Side-chain preferences of a minibinder against an SRPBCC family protein

The site on this SRPBCC family protein from Chloroflexota posed a problem of shape and charge together. Much of it consisted of methionine, leucine and isoleucine, which offer a partner nonpolar surface but little directional bonding. Among them lay lysines, whose long aliphatic stems end in a positive charge. A binder had to accommodate both kinds of chemistry.

Target sequence: MQREQSLRVELEITIDRPVDVVLDFITDISKFTQWAENAVEAVQTSEGPVGVGTTCRIVNRAMGKSLEHEFEVTEFDPGKRYTVRSTSGPFPMMMTYNVEEVGHGAKLHTVTEAAPGGIMALAAPLMNVKIKKQLESDHKNLKRLLESGQEG

Starting minibinder, 65 residues in three helices: GPLTPEERFLRDAVDVFESYLRRKAERGEPVEPSNFEAFFTFLAFVVEDEAAAMRAFEDTARRYG

Computed backbone of the complex, before any changes:
């Protein structure tokens, strides 16, 4: 992954909720479908509470096609940091989430990295734009959901 | 009428795909059905307007027979 990085998207938002609430929600993979617009299935596939080595499966659907991704948690520092790396899917991906307290709320900084090949590599600038736009939309949903108090 | 931002994105995506195919031809490599499957998967991954993406894909595929 690291030596093949061709896409990198960083986002930063503030959420007017405690860091524990924010991170607990983000690390609960079953909640992913509540804020990620294209996700139709998200499930933890390993046993036990979230930690390094936890695995999950996420399915996105578009254009009549199901795009399945599998991820493994590679870093987990409760209340601070959460990193997942793809173990299956269209191309290698890694997402890192950092939270820190700001006033009575939370600052969430996310980094998404991807290393597409073939035609996708040639289209990397176009992909980067679309990935950033989708992540911005998903993060707006996350903020709205958490600030409204309607997280499940 | 004028292209929407998404239609312009799709035009650019098609241009990239066709450039990829031209580079394959320059290397003496045949265009394969799997090239179109990969392009379809790319479109599905980045799609905002499914109808426009399907039209762009179908129009492109039709040009290659």
């Amino acid at each position: 992954m690291q030596r093949e990085q061709s896409l990198r998207v960083e986002l930063e938002i503030t959420i007017d909720r405690p860091v524990d609430v924010v991170l607990d929600f983000i690390t609960d993979i079953s909640k992913f479908t509540q804020w990620a617009e294209n996700a139709v299935e998200a499930v933890q596939t390993s046993e036990g509470p979230v930690g390094v080595g936890t695995t999950c499966r996420i399915v996105n659907r578009a254009m009549g096609k199901s795009l399945e991704h599998e991820f493994e948690v590679t870093e987990f520092d409760p209340g601070k940091r959460y990193t997942v790396r793809s173990t299956s899917g269209p191309f290698p991906m890694m997402m890192t989430y950092n939270v820190e307290e700001v006033g009575h709320g939370a600052k969430l900084h996310t980094v998404t990295e991807a290393a597409p090949g073939g035609i996708m590599a040639l289209a990397a600038p176009l992909m980067n734009v679309k990935i950033k736009k989708q992540l911005e939309s998903d993060h707006k949903n996350l903020k709205r959901l958490l600030e409204s108090g309607q997280e499940g | 009428g004028p292209l929407t931002p998404e239609e312009r994105f799709l035009r650019d995506a098609v241009d990239v795909f066709e450039s990829y195919l031209r580079r394959k031809a320059e290397r003496g490599e045949p265009v394969e059905p799997s090239n179109f499957e990969a392009f379809f998967t790319f479109l599905a991954f980045v799609v905002e307007d499914e109808a426009a993406a399907m039209r762009a894909f179908e129009d492109t595929a039709r040009r290659y027979g």

All structures and mutational effects came from computational assessment of the interface, and none from experiment. Each mutant was made from the running best, initially the starting design, and compared with it.

1. E6D shortened Glu6, in the binder's first helix, which formed a salt bridge with target Lys130. The mutation was expected to hurt severely. No reliable bound arrangement emerged. Since aspartate keeps the charge but is one methylene shorter, the salt bridge probably depended on reach.

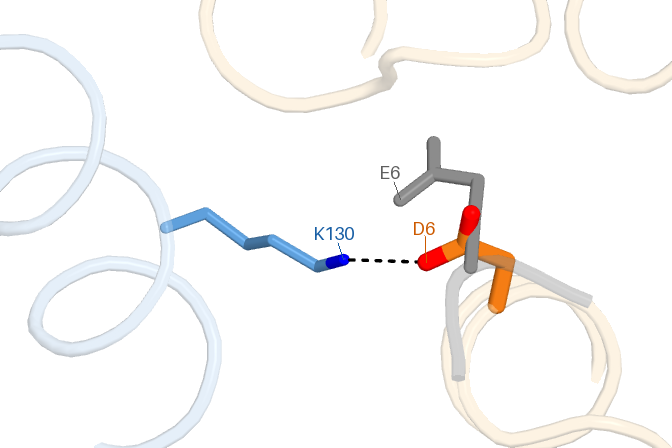
E6D is shown beside target Lys130, with the old side chain in gray, the new one in orange and the target residue in blue. These views use one predicted model apiece and draw its polar contacts as dashes; some don't hold up in repeat predictions, and the text doesn't count them.

2. L43F and A44L, in the second helix, were combined with E50K, in the third. All three original residues touched target Met63; Ala44 also met target Lys65, and Glu50 hydrogen-bonded to the Met63 backbone. Together the mutations were expected to hurt, and the binder's placement became uncertain. Crowding around Met63 or loss of the hydrogen bond may have contributed, but the effects could not be separated.

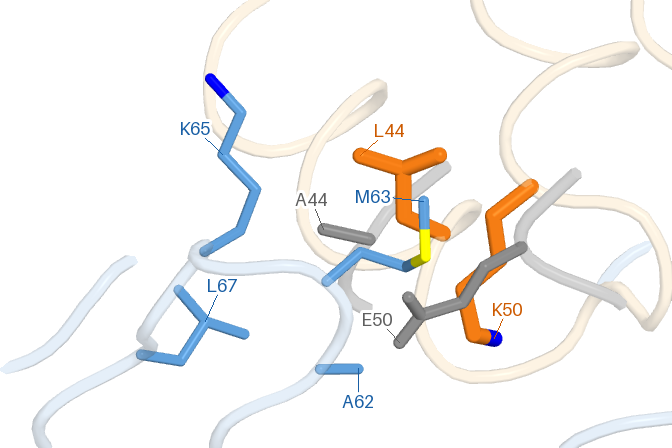
A44L and E50K are shown with target Ala62, Met63, Lys65 and Leu67.

3. F45W enlarged Phe45, a second-helix residue lodged among target Leu67, Phe91, Met127 and Ile131. This was expected to hurt badly. The complex could not be modelled with confidence, possibly because the indole was too large for this hydrophobic recess.

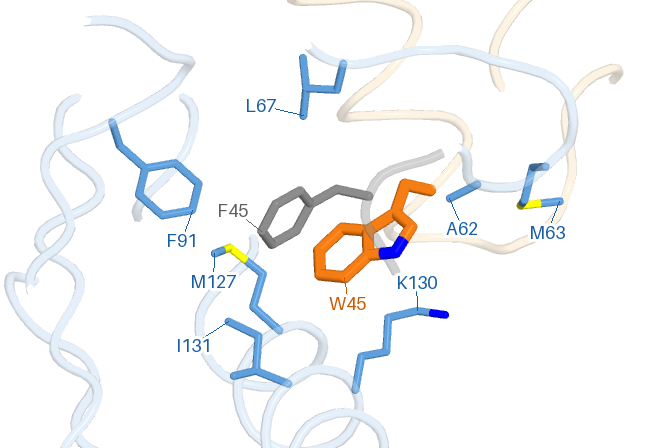
F45W is shown among target residues including Leu67, Phe91, Met127 and Ile131.

4. F9L replaced the first-helix Phe9, which lay against target Leu126 and Lys130. The substitution was expected to hurt, and it left no dependable picture of the contacts. Leucine, although hydrophobic, probably covered the target leucine and the lysine stem less well than a broad ring did.

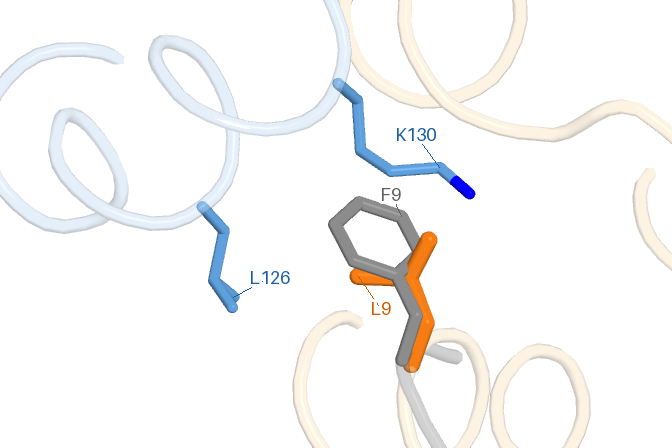
F9L is shown next to target Leu126 and Lys130.

5. F45M put a flexible thioether where the binder's ring had contacted target Leu67, Phe91, Met127 and Ile131. It was expected to help, and the mutant became the running best. Met45 kept Leu67 and Phe91 but exchanged the other partners for target Pro90 and Met120, while binder Ala44 lost contact with target Lys65. Taken with F45W, this suggested that the recess suited a slender, adaptable side chain better than a bulky, rigid one.

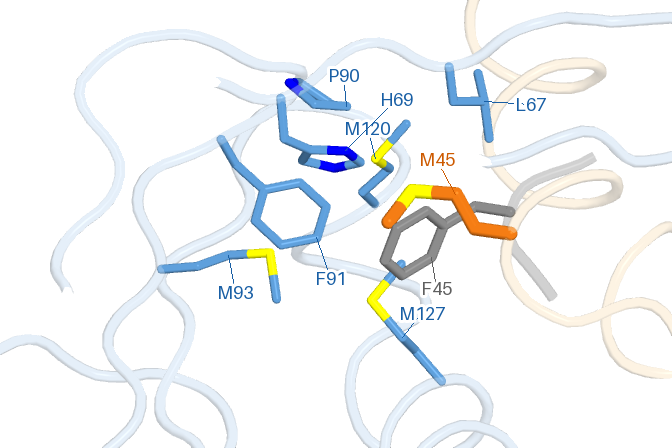
F45M is shown among target residues including Leu67, Pro90, Phe91 and Met120.

6. E6K reversed the charge of binder Glu6, the salt-bridge partner of target Lys130. The reversal was expected to hurt greatly, and no convincing complex was obtained. Repulsion between the lysines was a likely cause. With E6D, the result implied that both negative charge and length mattered here.

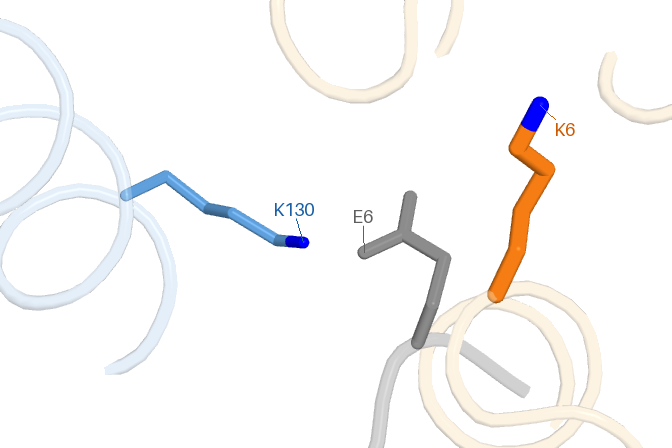
E6K is shown beside target Lys130.

7. F9L was made again, now alongside Met45, removing the binder ring that rested on target Leu126 and Lys130. In this background it was expected to hurt severely. The binding mode was again unresolved, and the agreement between the two backgrounds supported a need for the ring's larger surface.

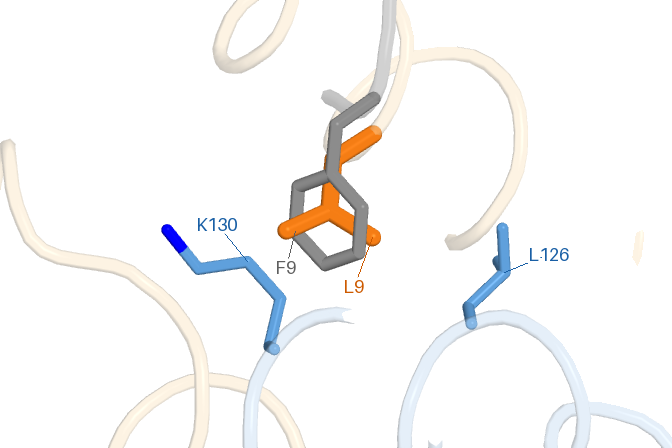
F9L is shown with target Leu126 and Lys130.

8. A53V added two methyl groups to Ala53, which touched target Met63 from the third helix. This small addition was expected to hurt a great deal. The binder could not be placed reliably. A β-branched residue may have crowded the methionine, and valine also suits a helix less well than alanine does.

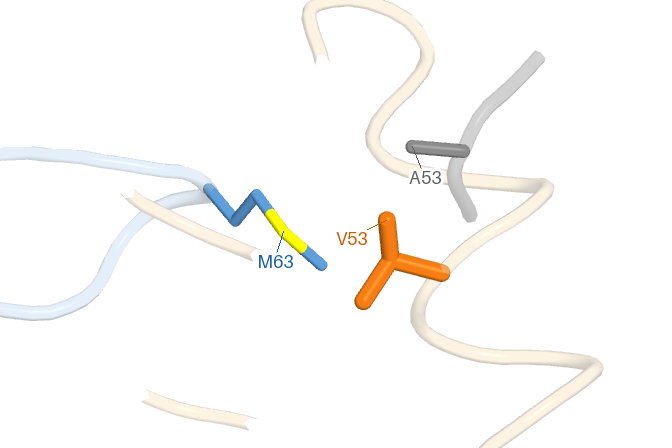
A53V is shown next to target Met63.

9. D12M and R23Y, in the first helix, accompanied V46L, in the second. On the target, Asp12 had contacted Leu126, Arg23 had met Leu122, and Val46 had lain against Met127 and Lys130. The combination was expected to hurt sharply. Without a trustworthy model of the complex, the contacts offered no explanation, and no single mutation could be blamed.

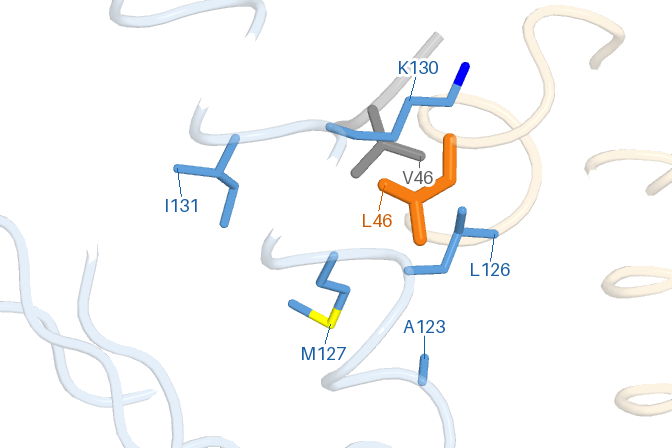
V46L is shown with target Ala123, Leu126, Met127, Lys130 and Ile131.

10. V46F alone placed an aromatic ring where binder Val46 touched target Met127 and Lys130. Expected to help, it was carried forward with Met45. Phe46 retained both partners, reached target Ile131 and made a backbone hydrogen bond to Lys130. Elsewhere, binder Thr41 shifted from target Lys65 to Pro90, while binder Ala44 and Met45 lost target Ala62 and Met120, respectively. The ring plausibly occupied space near Ile131 that F45M had vacated.

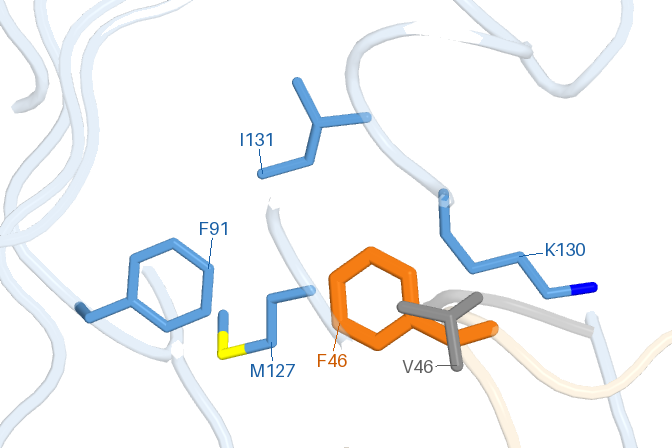
V46F is shown among target Phe91, Met127, Lys130 and Ile131.

11. E48I removed the carboxylate of Glu48, a binder loop residue that formed salt bridges with target Lys130 and Lys133. The change was expected to hurt. Ile48 found no consistent partner on the target, although binder Arg23 gained contact with target Leu122. A nonpolar side chain apparently could not replace charge pairing with these lysines.

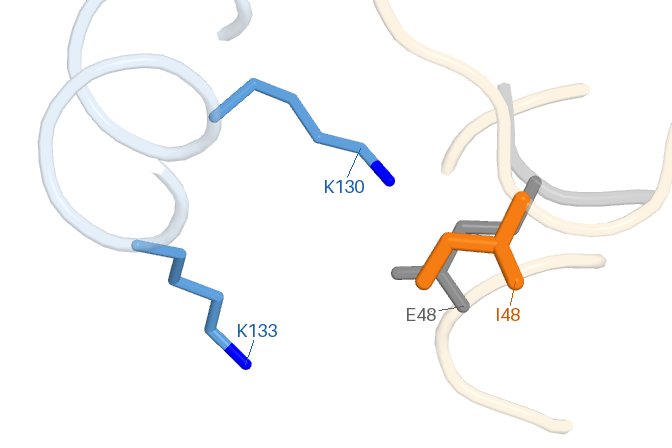
E48I is shown with target Lys130 and Lys133.

12. A44M lengthened the second-helix Ala44, whose methyl group sat against target Met63. It was expected to hurt severely and yielded no well-defined complex. There was probably little room beside this target loop, a reading consistent with the earlier mutant containing A44L.

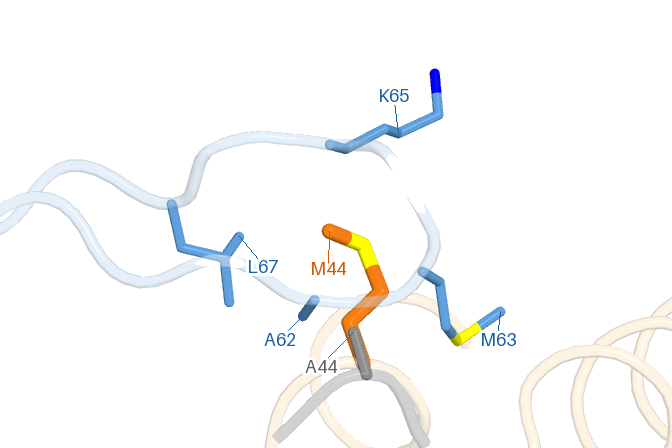
A44M is shown with target Ala62, Met63, Lys65 and Leu67.

13. F46H exchanged one ring for another at binder Phe46, which contacted target Met127, Lys130 and Ile131 and made the backbone hydrogen bond to Lys130. Histidine was expected to hurt greatly, and its contacts could not be established. The smaller, more polar imidazole was probably a poor match for these aliphatic surfaces, so aromaticity alone seemed insufficient.

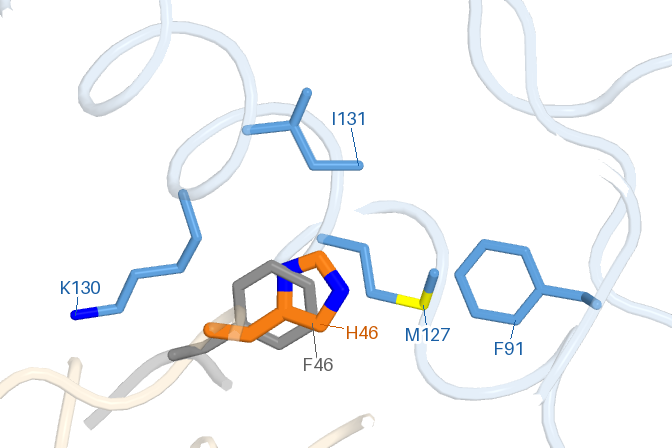
F46H is shown among target Phe91, Met127, Lys130 and Ile131.

14. N35E altered Asn35, a second-helix residue that only grazed target Ile119. This mutation was expected to help and joined Met45 and Phe46 in the running best. Glu35 made fuller contact with Ile119. No new salt bridge appeared, so the benefit may have come from the longer aliphatic stem or from glutamate's greater helix propensity.

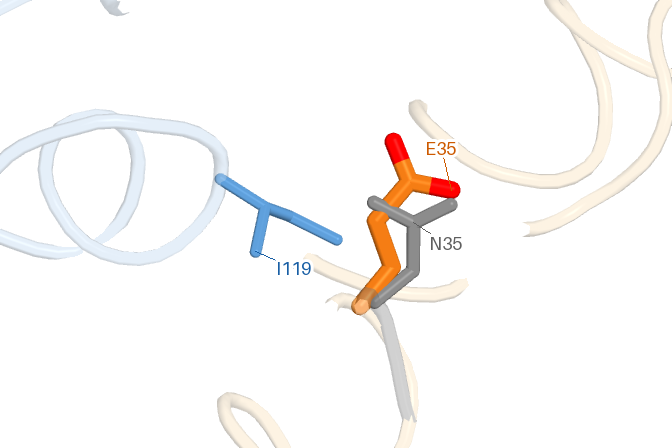
N35E is shown beside target Ile119.

15. Y20M replaced the first-helix Tyr20, whose ring lay across target Ile119 and Leu122. The replacement was expected to hurt badly. Met20 nevertheless touched the same two residues, so the contacts did not explain the result.

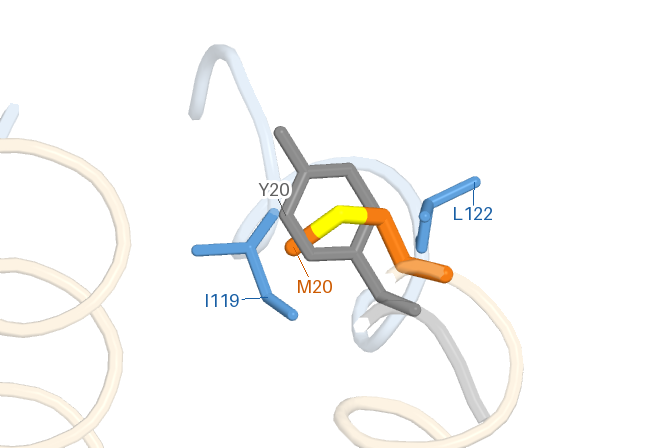
Y20M is shown with target Ile119 and Leu122.

16. Y20A and L21F, in the first helix, were combined with E37D, in the second. Tyr20 had contacted target Ile119 and Leu122, whereas Leu21 only brushed Ile119 and Glu37 scarcely reached target Lys65. The set was expected to help, and all three mutations were kept. Ala20 retained marginal contact with Leu122, Phe21 settled against Ile119, and Asp37 had no persistent target partner. Binder Phe42 also gained target Leu126. Given the Y20M result, the new ring may have compensated for the lost tyrosine, but no mutant isolated its contribution.

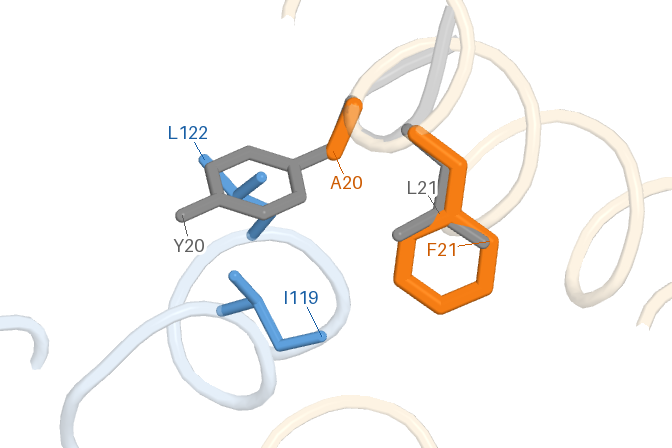
Y20A and L21F are shown with target Ile119 and Leu122.

This last mutant was the best design overall. It carried Y20A, L21F, N35E, E37D, F45M and V46F, which together were expected to help greatly relative to the start, and its interface was predicted with confidence.

Final sequence: GPLTPEERFLRDAVDVFESAFRRKAERGEPVEPSEFDAFFTFLAMFVEDEAAAMRAFEDTARRYG

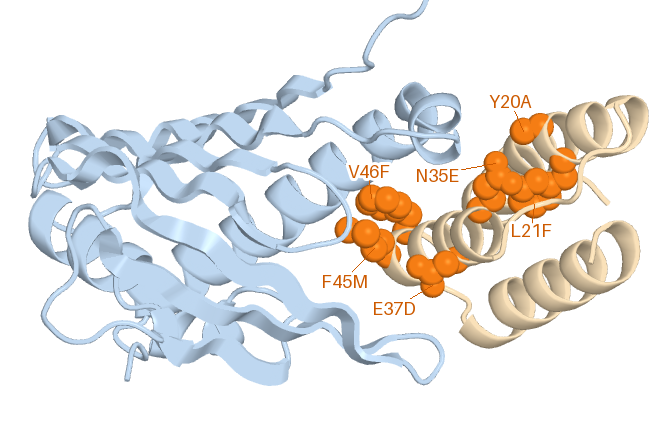
The whole final complex is shown with the target in pale blue, the binder in pale orange and the side chains that differ from the start as orange spheres.

Against this target, the predictions favored a closely fitted hydrophobic center flanked by acidic residues. On the binder's second helix, they preferred flexible Met45 against target Pro90 and Phe91, and a nonpolar ring, Phe46, against target Met127, Lys130 and Ile131. On the first helix, they preferred Phe9 over target Leu126 and Lys130. Binder Val16, Phe17 and Phe42 extended this surface, although they were never varied. Target Ile119 was best served by binder Glu35 and, less certainly, by an aromatic residue at position 20 or 21. Binder Glu6 and Glu48 supplied the negative charge facing target Lys130 and Lys133, while the small Ala44 and Ala53 appeared to leave room for target Met63.

The predictions disfavored shortening Glu6 or reversing its charge, replacing Glu48 with isoleucine, and enlarging either of those alanines. They also weighed against leucine at binder position 9, methionine at 20, tryptophan at 45 and histidine at 46. Added hydrophobic bulk was favored only where the target seemed to have room for it.